# Designing an antibody against a PepSY domain-containing protein

The target is a PepSY domain-containing protein from Pseudoalteromonas.

Target sequence: MRLSVCFLLFTCLTCTQVLGQTPKGEPISKKQAVELALAECQGRTLKITEQSDDYIVRILRDDGRVVDIRVDKKNGTVKKD

Starting antibody Fv, with its heavy chain (HC) and light chain (LC) each numbered sequentially: VH: QVQLVQSGAEVKKPGSSVKVSCKASGGTFDILNISWVRQAPGQGLEWMGWIIPLIGKTNYAQKFQGRVIITADESSNTAYMELNSLKSEDTAVYYCAKYSYSDSPSKYEYTSLWLDIWGQGTMVTVSS VL: DIVLTQTPLSLPVSLGDQASISCRSSQSFLHSNGNNHVHWYLQKPGQSPKLLIYKTSNRASGVPDRFSGSGSGTDFTLKISRVEAEDLGVYFCSQFTNTNRYTFGAGTKLELK

A model of the two together, with the target as the first chain:
């Protein structure tokens, strides 16, 4: 019976999460990807590379280091690797 | 492969403005960093500022702050430099140039930028 | 502000001479990370500047091997092993700063005696 209660709660949470659906995102442009990446990491944009699912924005930081910021093409989620 | 082609020479009166264009051609427009540099007759090179064309973000040399406006139209692969309140000492050749850098970043590696492709220059003469 | 000091400002030569041009930076990049570089440009009469050497010692595409660059810290040198007529013009060194700015030396005019 403990498993049945946990299973029901898990099932309800799973259904709620599925019905809650991912946040609305509009398709993003290269410009939006650069803007989102710069909001995450200040600096000067050196390069943008388009991959199948992501934009990779290369930024020169003020300290002279280069970082890559990954931005999801569908929803604009910034992924720090 | 990429070439930068600038607008033609201009003659201007003191107090007026000039707007010089710089179009990227001969390849895909992926110029994310354009710099403007000028050279008065018989003088050296003087950096004016840069733009990231895709987003319009700029940085200006202190000497030109308040007089220079650098813009870009990403859809036409064209950058622009406008210099206002012209004086005779603004007589110069104005160049656009593309930055390049090393593509091997690491946390121990300092990167440097250099200007690898230059436009042909635009002579701006300011005279009464 | 970084100042790049080029010496000499004028370098008279005969064709076939070796030429040497110095570029000194007023600031080491200790604050940037310690990997200091300069870049060299040649401006021939009536032409736009052209990249000659990048990152201190790398020749740009199409640049003859008689051109060589060297240096570290604050001191950098461009050498031409045998000057040819096509090498005449003004040589500029340059440096990218950690404040997102670009600076040039005053130039060295390589000219015939």
């Amino acid at each position: 019976m403990r498993l049945s209660v946990c299973f029901l709660l898990f099932t309800c949470l799973t259904c709620t999460q599925v019905l809650g659906q991912t946040p609305k995102g509009e398709p993003i442009s290269k410009k939006q990807a650069v803007e989102l990446a710069l909001a995450e990491c200040q600096g000067r944009t050196l390069k943008i590379t388009e991959q199948s699912d992501d934009y990779i924005v290369r930024i020169l930081r003020d300290d002279g280091r280069v970082v890559d910021i990954r931005v999801d093409k569908k929803n604009g989620t910034v992924k720090k690797d | 492969q990429v070439q930068l082609v600038q607008s033609g020479a201009e003659v201007k009166k003191p107090g007026s403005s000039v707007k010089v264009s710089c179009k990227a051609s001969g390849g895909t427009f992926d110029i994310l960093n354009i710099s403007w540099v000028r050279q008065a007759p018989g003088q050296g090179l003087e950096w004016m500022g840069w733009i990231i064309p895709l987003i319009g973000k700029t940085n200006y040399a202190q000497k030109f702050q308040g007089r220079v406006i650098i813009t870009a139209d990403e859809s036409s692969n064209t950058a622009y430099m406008e210099l206002n309140s012209l004086k005779s000492e603004d007589t110069a050749v104005y160049y656009c140039a593309k930055y390049s850098y090393s593509d091997s970043p690491s946390k121990y590696e300092y990167t440097s930028l250099w200007l690898d492709i230059w436009g042909q220059g635009t002579m701006v003469t300011v005279s009464s | 502000d970084i100042v790049l000091t080029q010496t000499p400002l004028s370098l008279p030569v005969s064709l076939g001479d070796q030429a040497s041009i110095s570029c000194r930076s007023s600031q080491s990049f200790l604050h940037s990370n310690g990997n200091n570089h300069v870049h060299w440009y040649l401006q021939k009469p009536g032409q736009s500047p052209k990249l000659l050497i990048y990152k201190t010692s790398n020749r740009a595409s199409g640049v003859p091997d008689r051109f060589s660059g060297s240096g570290s810290g604050t001191d950098f040198t461009l050498k031409i092993s045998r000057v040819e007529a096509e090498d005449l013009g003004v040589y500029f060194c340059s440096q990218f700063t950690n404040t997102n700015r670009y600076t040039f030396g005053a130039g060295t005019k390589l000219e015939l005696k």

All structures and binding outcomes here come from computed models of the complex, and none has been measured.

## Around target Arg44

What happens with methionine in place of HC Leu32, glutamine in place of HC Asn33, leucine in place of HC Trp50 and aspartate in place of HC Lys107?

Computed binding goes down, and the starting design remains the running best. HC Asn33 and Trp50 originally lie against target Arg44, with Asn33 also hydrogen bonding to the backbone of target Thr45, while the other two positions have no stable contact. The edited antibody cannot be placed reliably. Disturbed packing around the arginine is a plausible cause, but no single edit can be blamed.

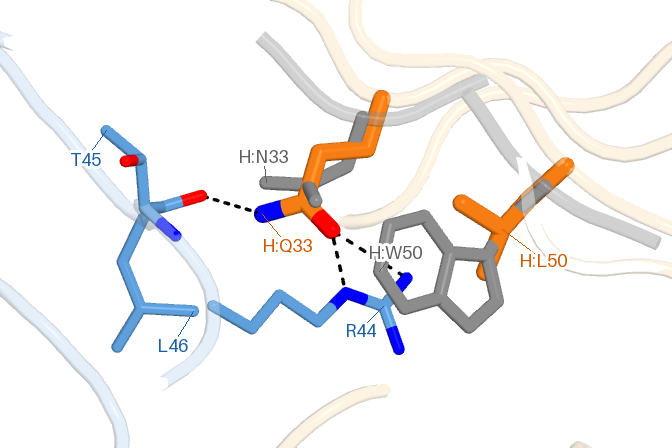
Glutamine in place of HC Asn33 and leucine in place of HC Trp50 near target Arg44, Thr45 and Leu46, with old side chains gray, new ones orange and target residues blue. Only one of the repeated predictions is pictured each time, with dashes for its possible hydrogen bonds; the text goes by what most predictions agree on, which may be fewer bonds.

## The target's strands and helix

Does alanine in place of HC Tyr108 make a difference?

Predicted binding is essentially unchanged, and the edit is not kept. This CDR-H3 tyrosine only grazes target Arg65, as does the alanine, which suggests that the ring contributes little.

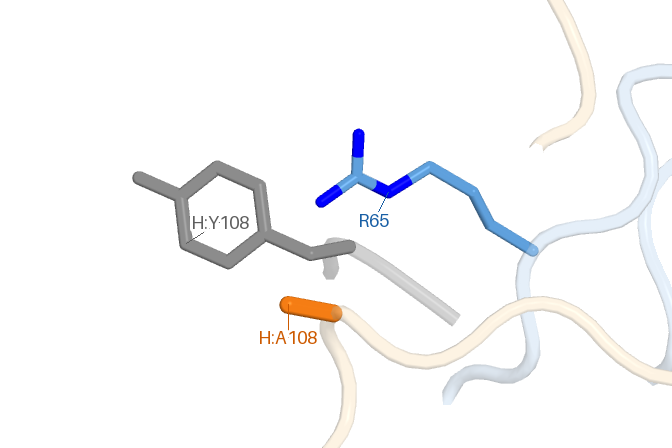
Alanine in place of HC Tyr108 beside target Arg65, with the old binder laid onto the new pose.

What about glutamate in place of HC Asp30, valine in place of HC Ile55, glycine in place of HC Tyr99 and aspartate in place of HC Ser106?

Computed binding stays about level, so the running best stands. The longer acid at HC 30 trades a glancing contact with target Ile48 for a salt bridge to Lys30 on the target's helix. Valine rests on target Val34 as isoleucine does, HC 99 still skims target Arg44, and HC 106 still has no lasting partner. A design can thus gain a salt bridge with no net predicted benefit.

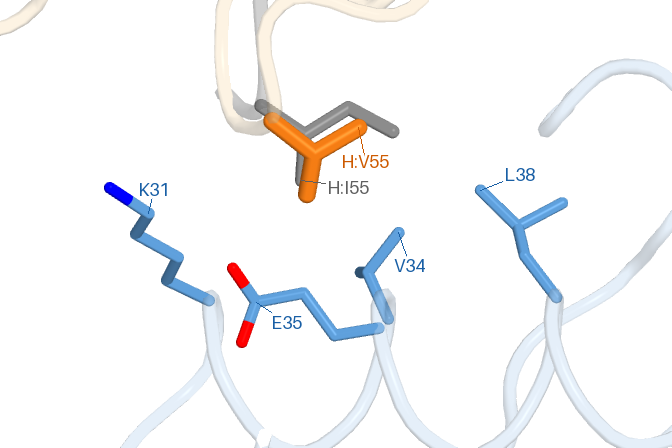
Valine in place of HC Ile55 near target Lys31, Val34, Glu35 and Leu38.

How does a design fare with glycine in place of HC Tyr108 and serine in place of LC Asn100?

The calculation has no clear preference, and the pair is not adopted. The glycine's backbone hydrogen bonds to target Arg65 and the backbone of Val66, while serine preserves asparagine's hydrogen bond to target Asp62. HC Glu109 also pairs backbones with target Val66, the HC Pro105 backbone bonds to target Arg58, and HC Ile55 reaches target Glu35. Against these gains, HC Asp103 loses its salt bridges to target Lys47 and Arg58.

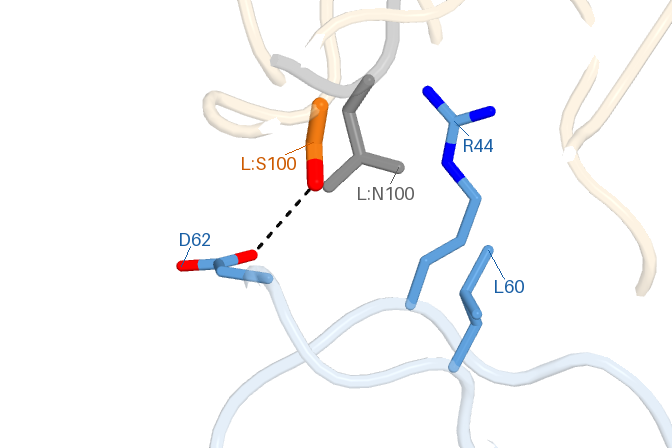
Serine in place of LC Asn100 near target Arg44, Leu60 and Asp62.

And glycine in place of HC Tyr108 on its own?

Predicted binding is improved, and this design becomes the running best. A faint contact with target Arg65 gives way to a hydrogen bond between the backbones of the glycine and target Val66. HC Pro105 now meets target Leu46 and bonds through its backbone to Arg58, and HC Ile55 gains target Glu35. Meanwhile HC Tyr101 leaves target Leu46, and the HC Asp103 salt bridges are lost.

Since alanine brings no such benefit, glycine's backbone freedom probably helps the loop settle against the target's strand. The preceding design differs only by serine at LC 100, so that serine appears to cancel the gain.

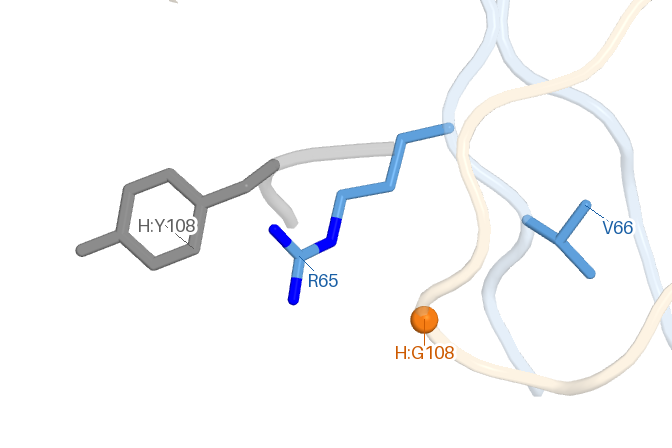
Glycine in place of HC Tyr108 near target Arg65 and Val66, with the old binder laid onto the new pose.

## The leucine patch and the turn at target Asp63

What follows from glutamine in place of each of HC Trp50, Lys107 and Tyr110, plus aspartate in place of HC Ile55?

Computed binding falls sharply, and the edits are dropped. In the running best, HC Trp50 lies on target Arg44, HC Ile55 on target Val34 and Glu35, and HC Tyr110 on target Gly64 and Arg65. HC Lys107 touches target Asp68 and forms a salt bridge with Asp81. No dependable complex emerges for the new design. Lost packing, a lost charge pair and an acid introduced beside target Glu35 could all contribute.

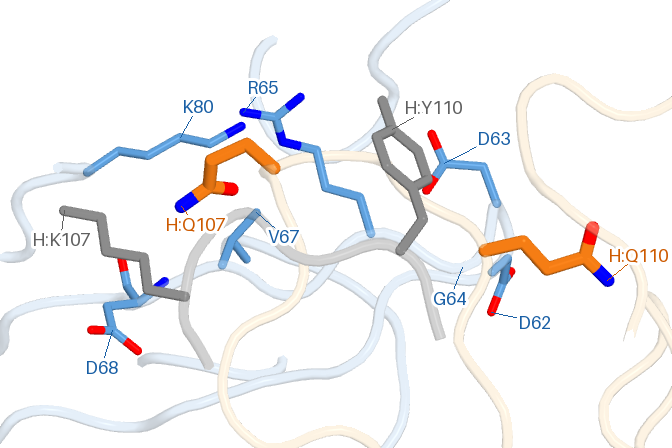
Glutamine in place of HC Lys107 and Tyr110, laid onto the earlier design's pose near target Asp63, Gly64, Arg65 and Asp68.

How does the target take to phenylalanine in place of HC Leu113?

This single edit is strongly disfavored by the calculation and is not kept. The leucine nestles among target Arg44, Leu46 and Leu60, whereas with phenylalanine the antibody's position becomes uncertain. Both residues are hydrophobic, so the likely problem is shape: a broad, rigid ring may not fit where a branched side chain does.

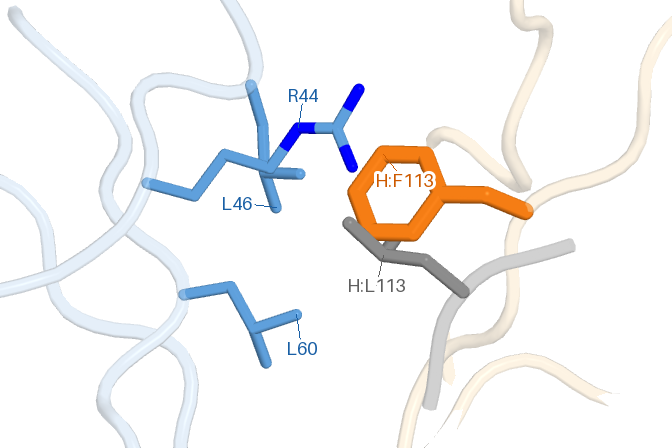
Phenylalanine in place of HC Leu113 among target Arg44, Leu46 and Leu60.

What is the effect of histidine in place of HC Tyr110 with glutamate in place of LC Asn36?

The design is predicted to bind more tightly, and both edits join the running best. Histidine keeps tyrosine's contact with target Gly64 and Arg65 and adds a hydrogen bond to the backbone of Asp63, a task suited to its ring nitrogens. LC 36 has no regular partner before or after. Elsewhere, HC Lys107 bonds to the backbone of target Asp81, and LC Asn100 takes over from LC Tyr102 against target Arg44. Histidine offers the more visible explanation, but its effect is not isolated.

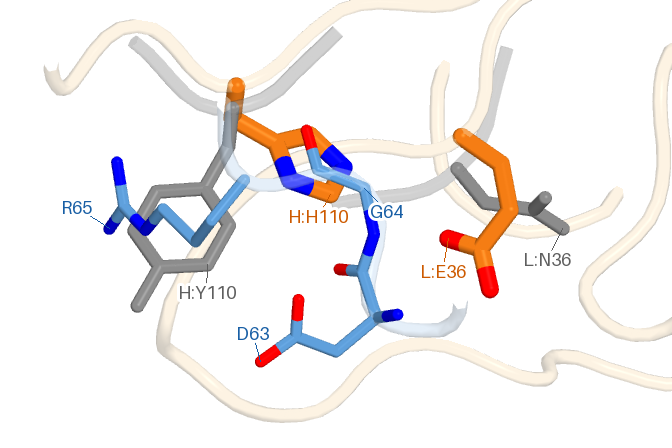
Histidine in place of HC Tyr110 and glutamate in place of LC Asn36, with target Asp63, Gly64 and Arg65.

Which way does binding move with aspartate in place of LC Asn33 and serine in place of LC Asn100?

Predicted binding is reduced, leaving the running best as it is. The aspartate gives a previously unengaged position a salt bridge to target Arg65. Serine holds on to target Asp62 but loses asparagine's packing against Arg44. HC Leu32 and Pro105 also leave target Leu46, and HC Ile31 loses its backbone bond to target Thr45. This fits the earlier sign that serine at LC 100 carries a cost, although the aspartate may share responsibility.

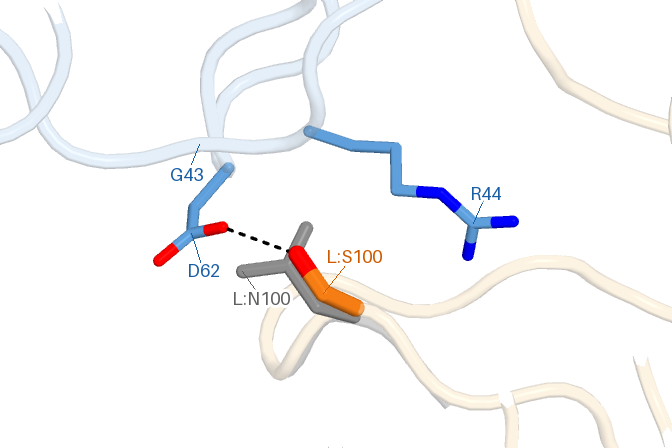
Serine in place of LC Asn100 near target Gly43, Arg44 and Asp62.

What comes of tyrosine in place of HC Leu113 and phenylalanine in place of LC Leu30?

The pair is computed to be highly unfavorable and is discarded. HC Leu113 normally sits among target Arg44, Leu46 and Leu60, and LC Leu30 rests on target Asp63. The new complex is too uncertain to read. Another aromatic residue at HC 113 supports the idea of limited room, though the LC edit may matter too.

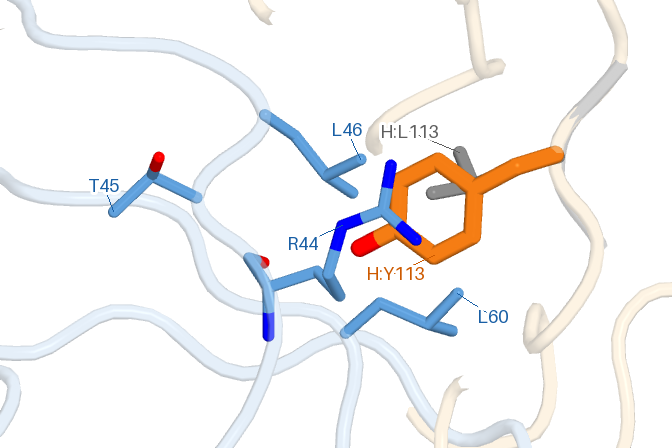
Tyrosine in place of HC Leu113, laid onto the earlier design's pose near target Arg44, Thr45, Leu46 and Leu60.

## Beside target Gly43 and Arg44

Does glutamine in place of HC Lys57 matter?

It is predicted to make binding much weaker, so lysine stays. The contacts do not explain this: the lysine has no persistent partner in the running best, and the edited design has no trustworthy placement. In the starting design, however, it hydrogen bonds to the backbone of target Gly43, so it may be less idle than it looks.

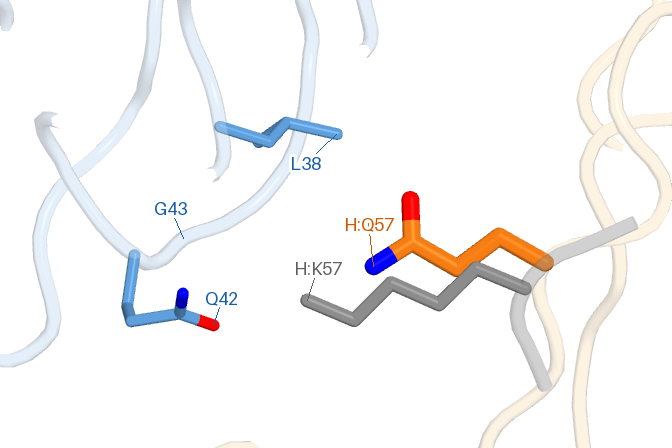
Glutamine in place of HC Lys57, laid onto the earlier design's pose near target Leu38, Gln42 and Gly43.

What of glutamine in place of HC Asp30, glutamate in place of HC Trp50, isoleucine in place of HC Thr111 and tryptophan in place of LC Phe96?

Computed binding goes far down, and none of these is retained. In the running best, HC Asp30 forms a salt bridge with target Lys30, HC Thr111 pairs backbones with target Gly64, and HC Trp50 and LC Phe96 lie against target Arg44, the phenylalanine also meeting Leu60. Without a reliable new structure, the cause stays open. Still, every design that replaces HC Trp50 loses predicted binding, always alongside other edits.

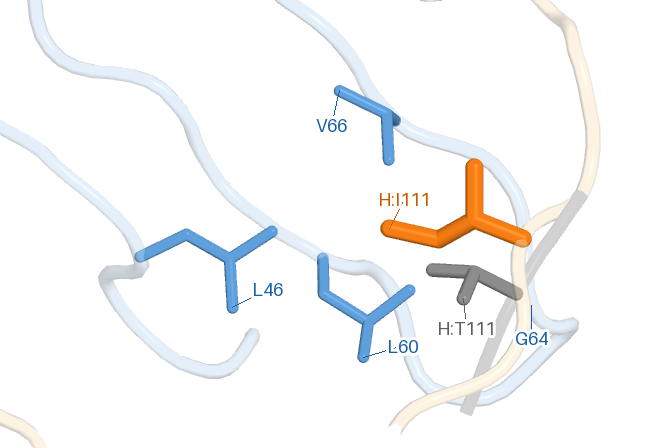
Isoleucine in place of HC Thr111 near target Leu46, Leu60, Gly64 and Val66.

## CDR-H3 along target Val66 to Asp68

What happens with phenylalanine in place of HC Tyr101, proline in place of HC Lys107, valine in place of HC Glu109 and isoleucine in place of LC Phe96?

Computed binding goes up, and all four edits enter the running best. The ring at HC 101 shifts from target Lys47 to Leu46, a natural partner for phenylalanine. Proline gives up lysine's bonds to target Asp81 and lies against Val67 and Asp68. HC Val109 only brushes target Val66, losing the backbone bond there, and LC Ile96 has just light contact with target Arg44 and Leu60.

Elsewhere, HC Ile52 settles on target Arg44 and Thr45, and HC Lys57 regains target Gly43, while HC Ile31, Leu32 and Leu54 lose contacts with target Thr45, Leu46 and Lys30, respectively. Proline may stiffen the loop in a useful shape, but the credit belongs to the set.

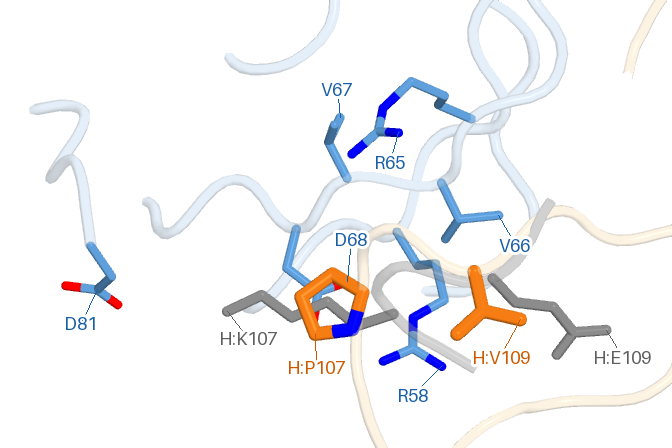
Proline in place of HC Lys107 and valine in place of HC Glu109, with target Arg58, Val66, Val67, Asp68 and Asp81.

How about histidine in place of HC Asn33, threonine in place of HC Lys57, lysine in place of HC Pro107 and leucine in place of LC Val38?

Predicted binding is greatly reduced, and the running best holds. The new histidine stays against target Arg44 and adds hydrogen bonds to it and to the Thr45 backbone. But threonine loses lysine's bonds to target Gln42 and Gly43, and lysine at HC 107 makes none of proline's contacts. HC Ile52 and Leu54 also lose packing, while LC 38 remains unengaged. The losses seem to outweigh the added bonds, in keeping with the earlier sensitivity of HC 57.

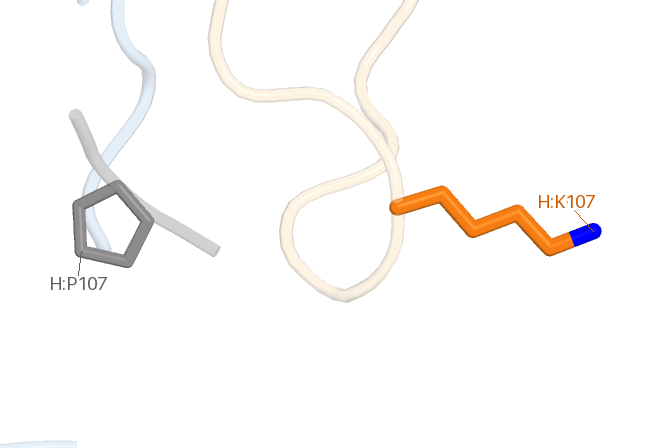
Lysine in place of HC Pro107, with the old binder laid onto the new pose and no target residue close enough to draw.

What results from lysine in place of HC Asn33, leucine in place of HC Ile55 and isoleucine in place of both HC Pro105 and Pro107?

The calculation heavily disfavors this design, and it is set aside. The antibody sits differently: HC 33 moves from target Arg44 to Gly64, and HC 55 leaves target Val34 to graze Asp62. The isoleucines find new partners, including target Ile56, but these belong to the shifted arrangement. Repulsion between the lysine and target Arg44, or a looser loop without its prolines, could explain the move.

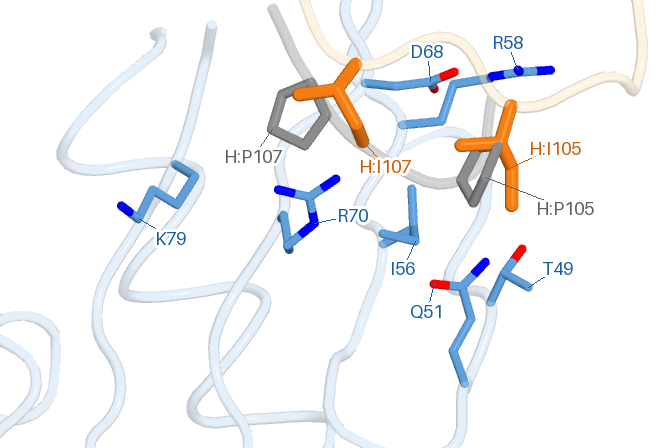
Isoleucine in place of HC Pro105 and Pro107 near target Thr49, Ile56, Asp68 and Arg70, with the old binder laid onto the new pose.

## The whole interface

The best design overall carries HC Phe101, Pro107, Gly108, Val109 and His110 with LC Glu36 and Ile96. It is predicted to bind far more tightly than the start, with a confidently modelled interface.

Its sequence: VH: QVQLVQSGAEVKKPGSSVKVSCKASGGTFDILNISWVRQAPGQGLEWMGWIIPLIGKTNYAQKFQGRVIITADESSNTAYMELNSLKSEDTAVYYCAKYSFSDSPSPGVHTSLWLDIWGQGTMVTVSS VL: DIVLTQTPLSLPVSLGDQASISCRSSQSFLHSNGNEHVHWYLQKPGQSPKLLIYKTSNRASGVPDRFSGSGSGTDFTLKISRVEAEDLGVYFCSQITNTNRYTFGAGTKLELK

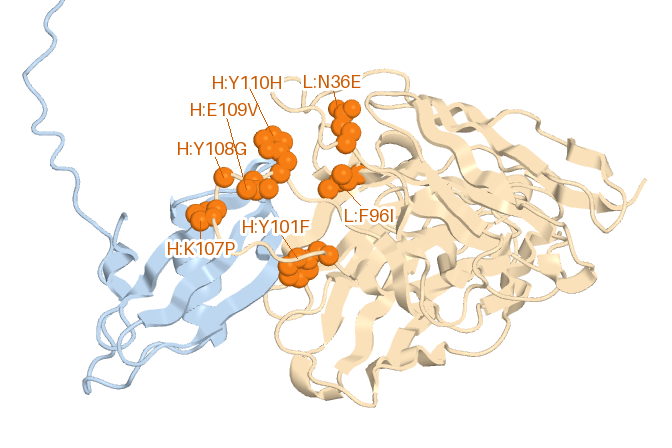
The final complex, with the target pale blue, the binder pale orange and side chains that differ from the start as orange spheres.

The predictions favor a binder that surrounds target Arg44 and covers Leu46 and Leu60. Leucine suits HC 113, and asparagine is preferred to serine at LC 100, where it engages target Arg44 and Asp62. HC Asn33, Trp50, Ile52 and Phe101 complete this region, though none is tested alone. Nearby, the models favor lysine at HC 57, reaching target Gln42 and Gly43, and retain aliphatic HC Leu54 and Ile55 against the helix.

Along the target's strand, they favor glycine at HC 108 for backbone pairing with target Val66. With less certainty, they support proline at HC 107 and histidine at HC 110 beside target Gly64 and Arg65. Acidic HC Asp103 again pairs with target Lys47 and Arg58 in the best design, though an earlier predicted gain comes without those bridges.

The predictions argue against aromatic rings at HC 113, shorter neutral residues at HC 57 and combinations that replace HC Trp50 or Asn33. They also give no reason to trade packing around target Arg44 and Leu46 for an extra salt bridge or hydrogen bond.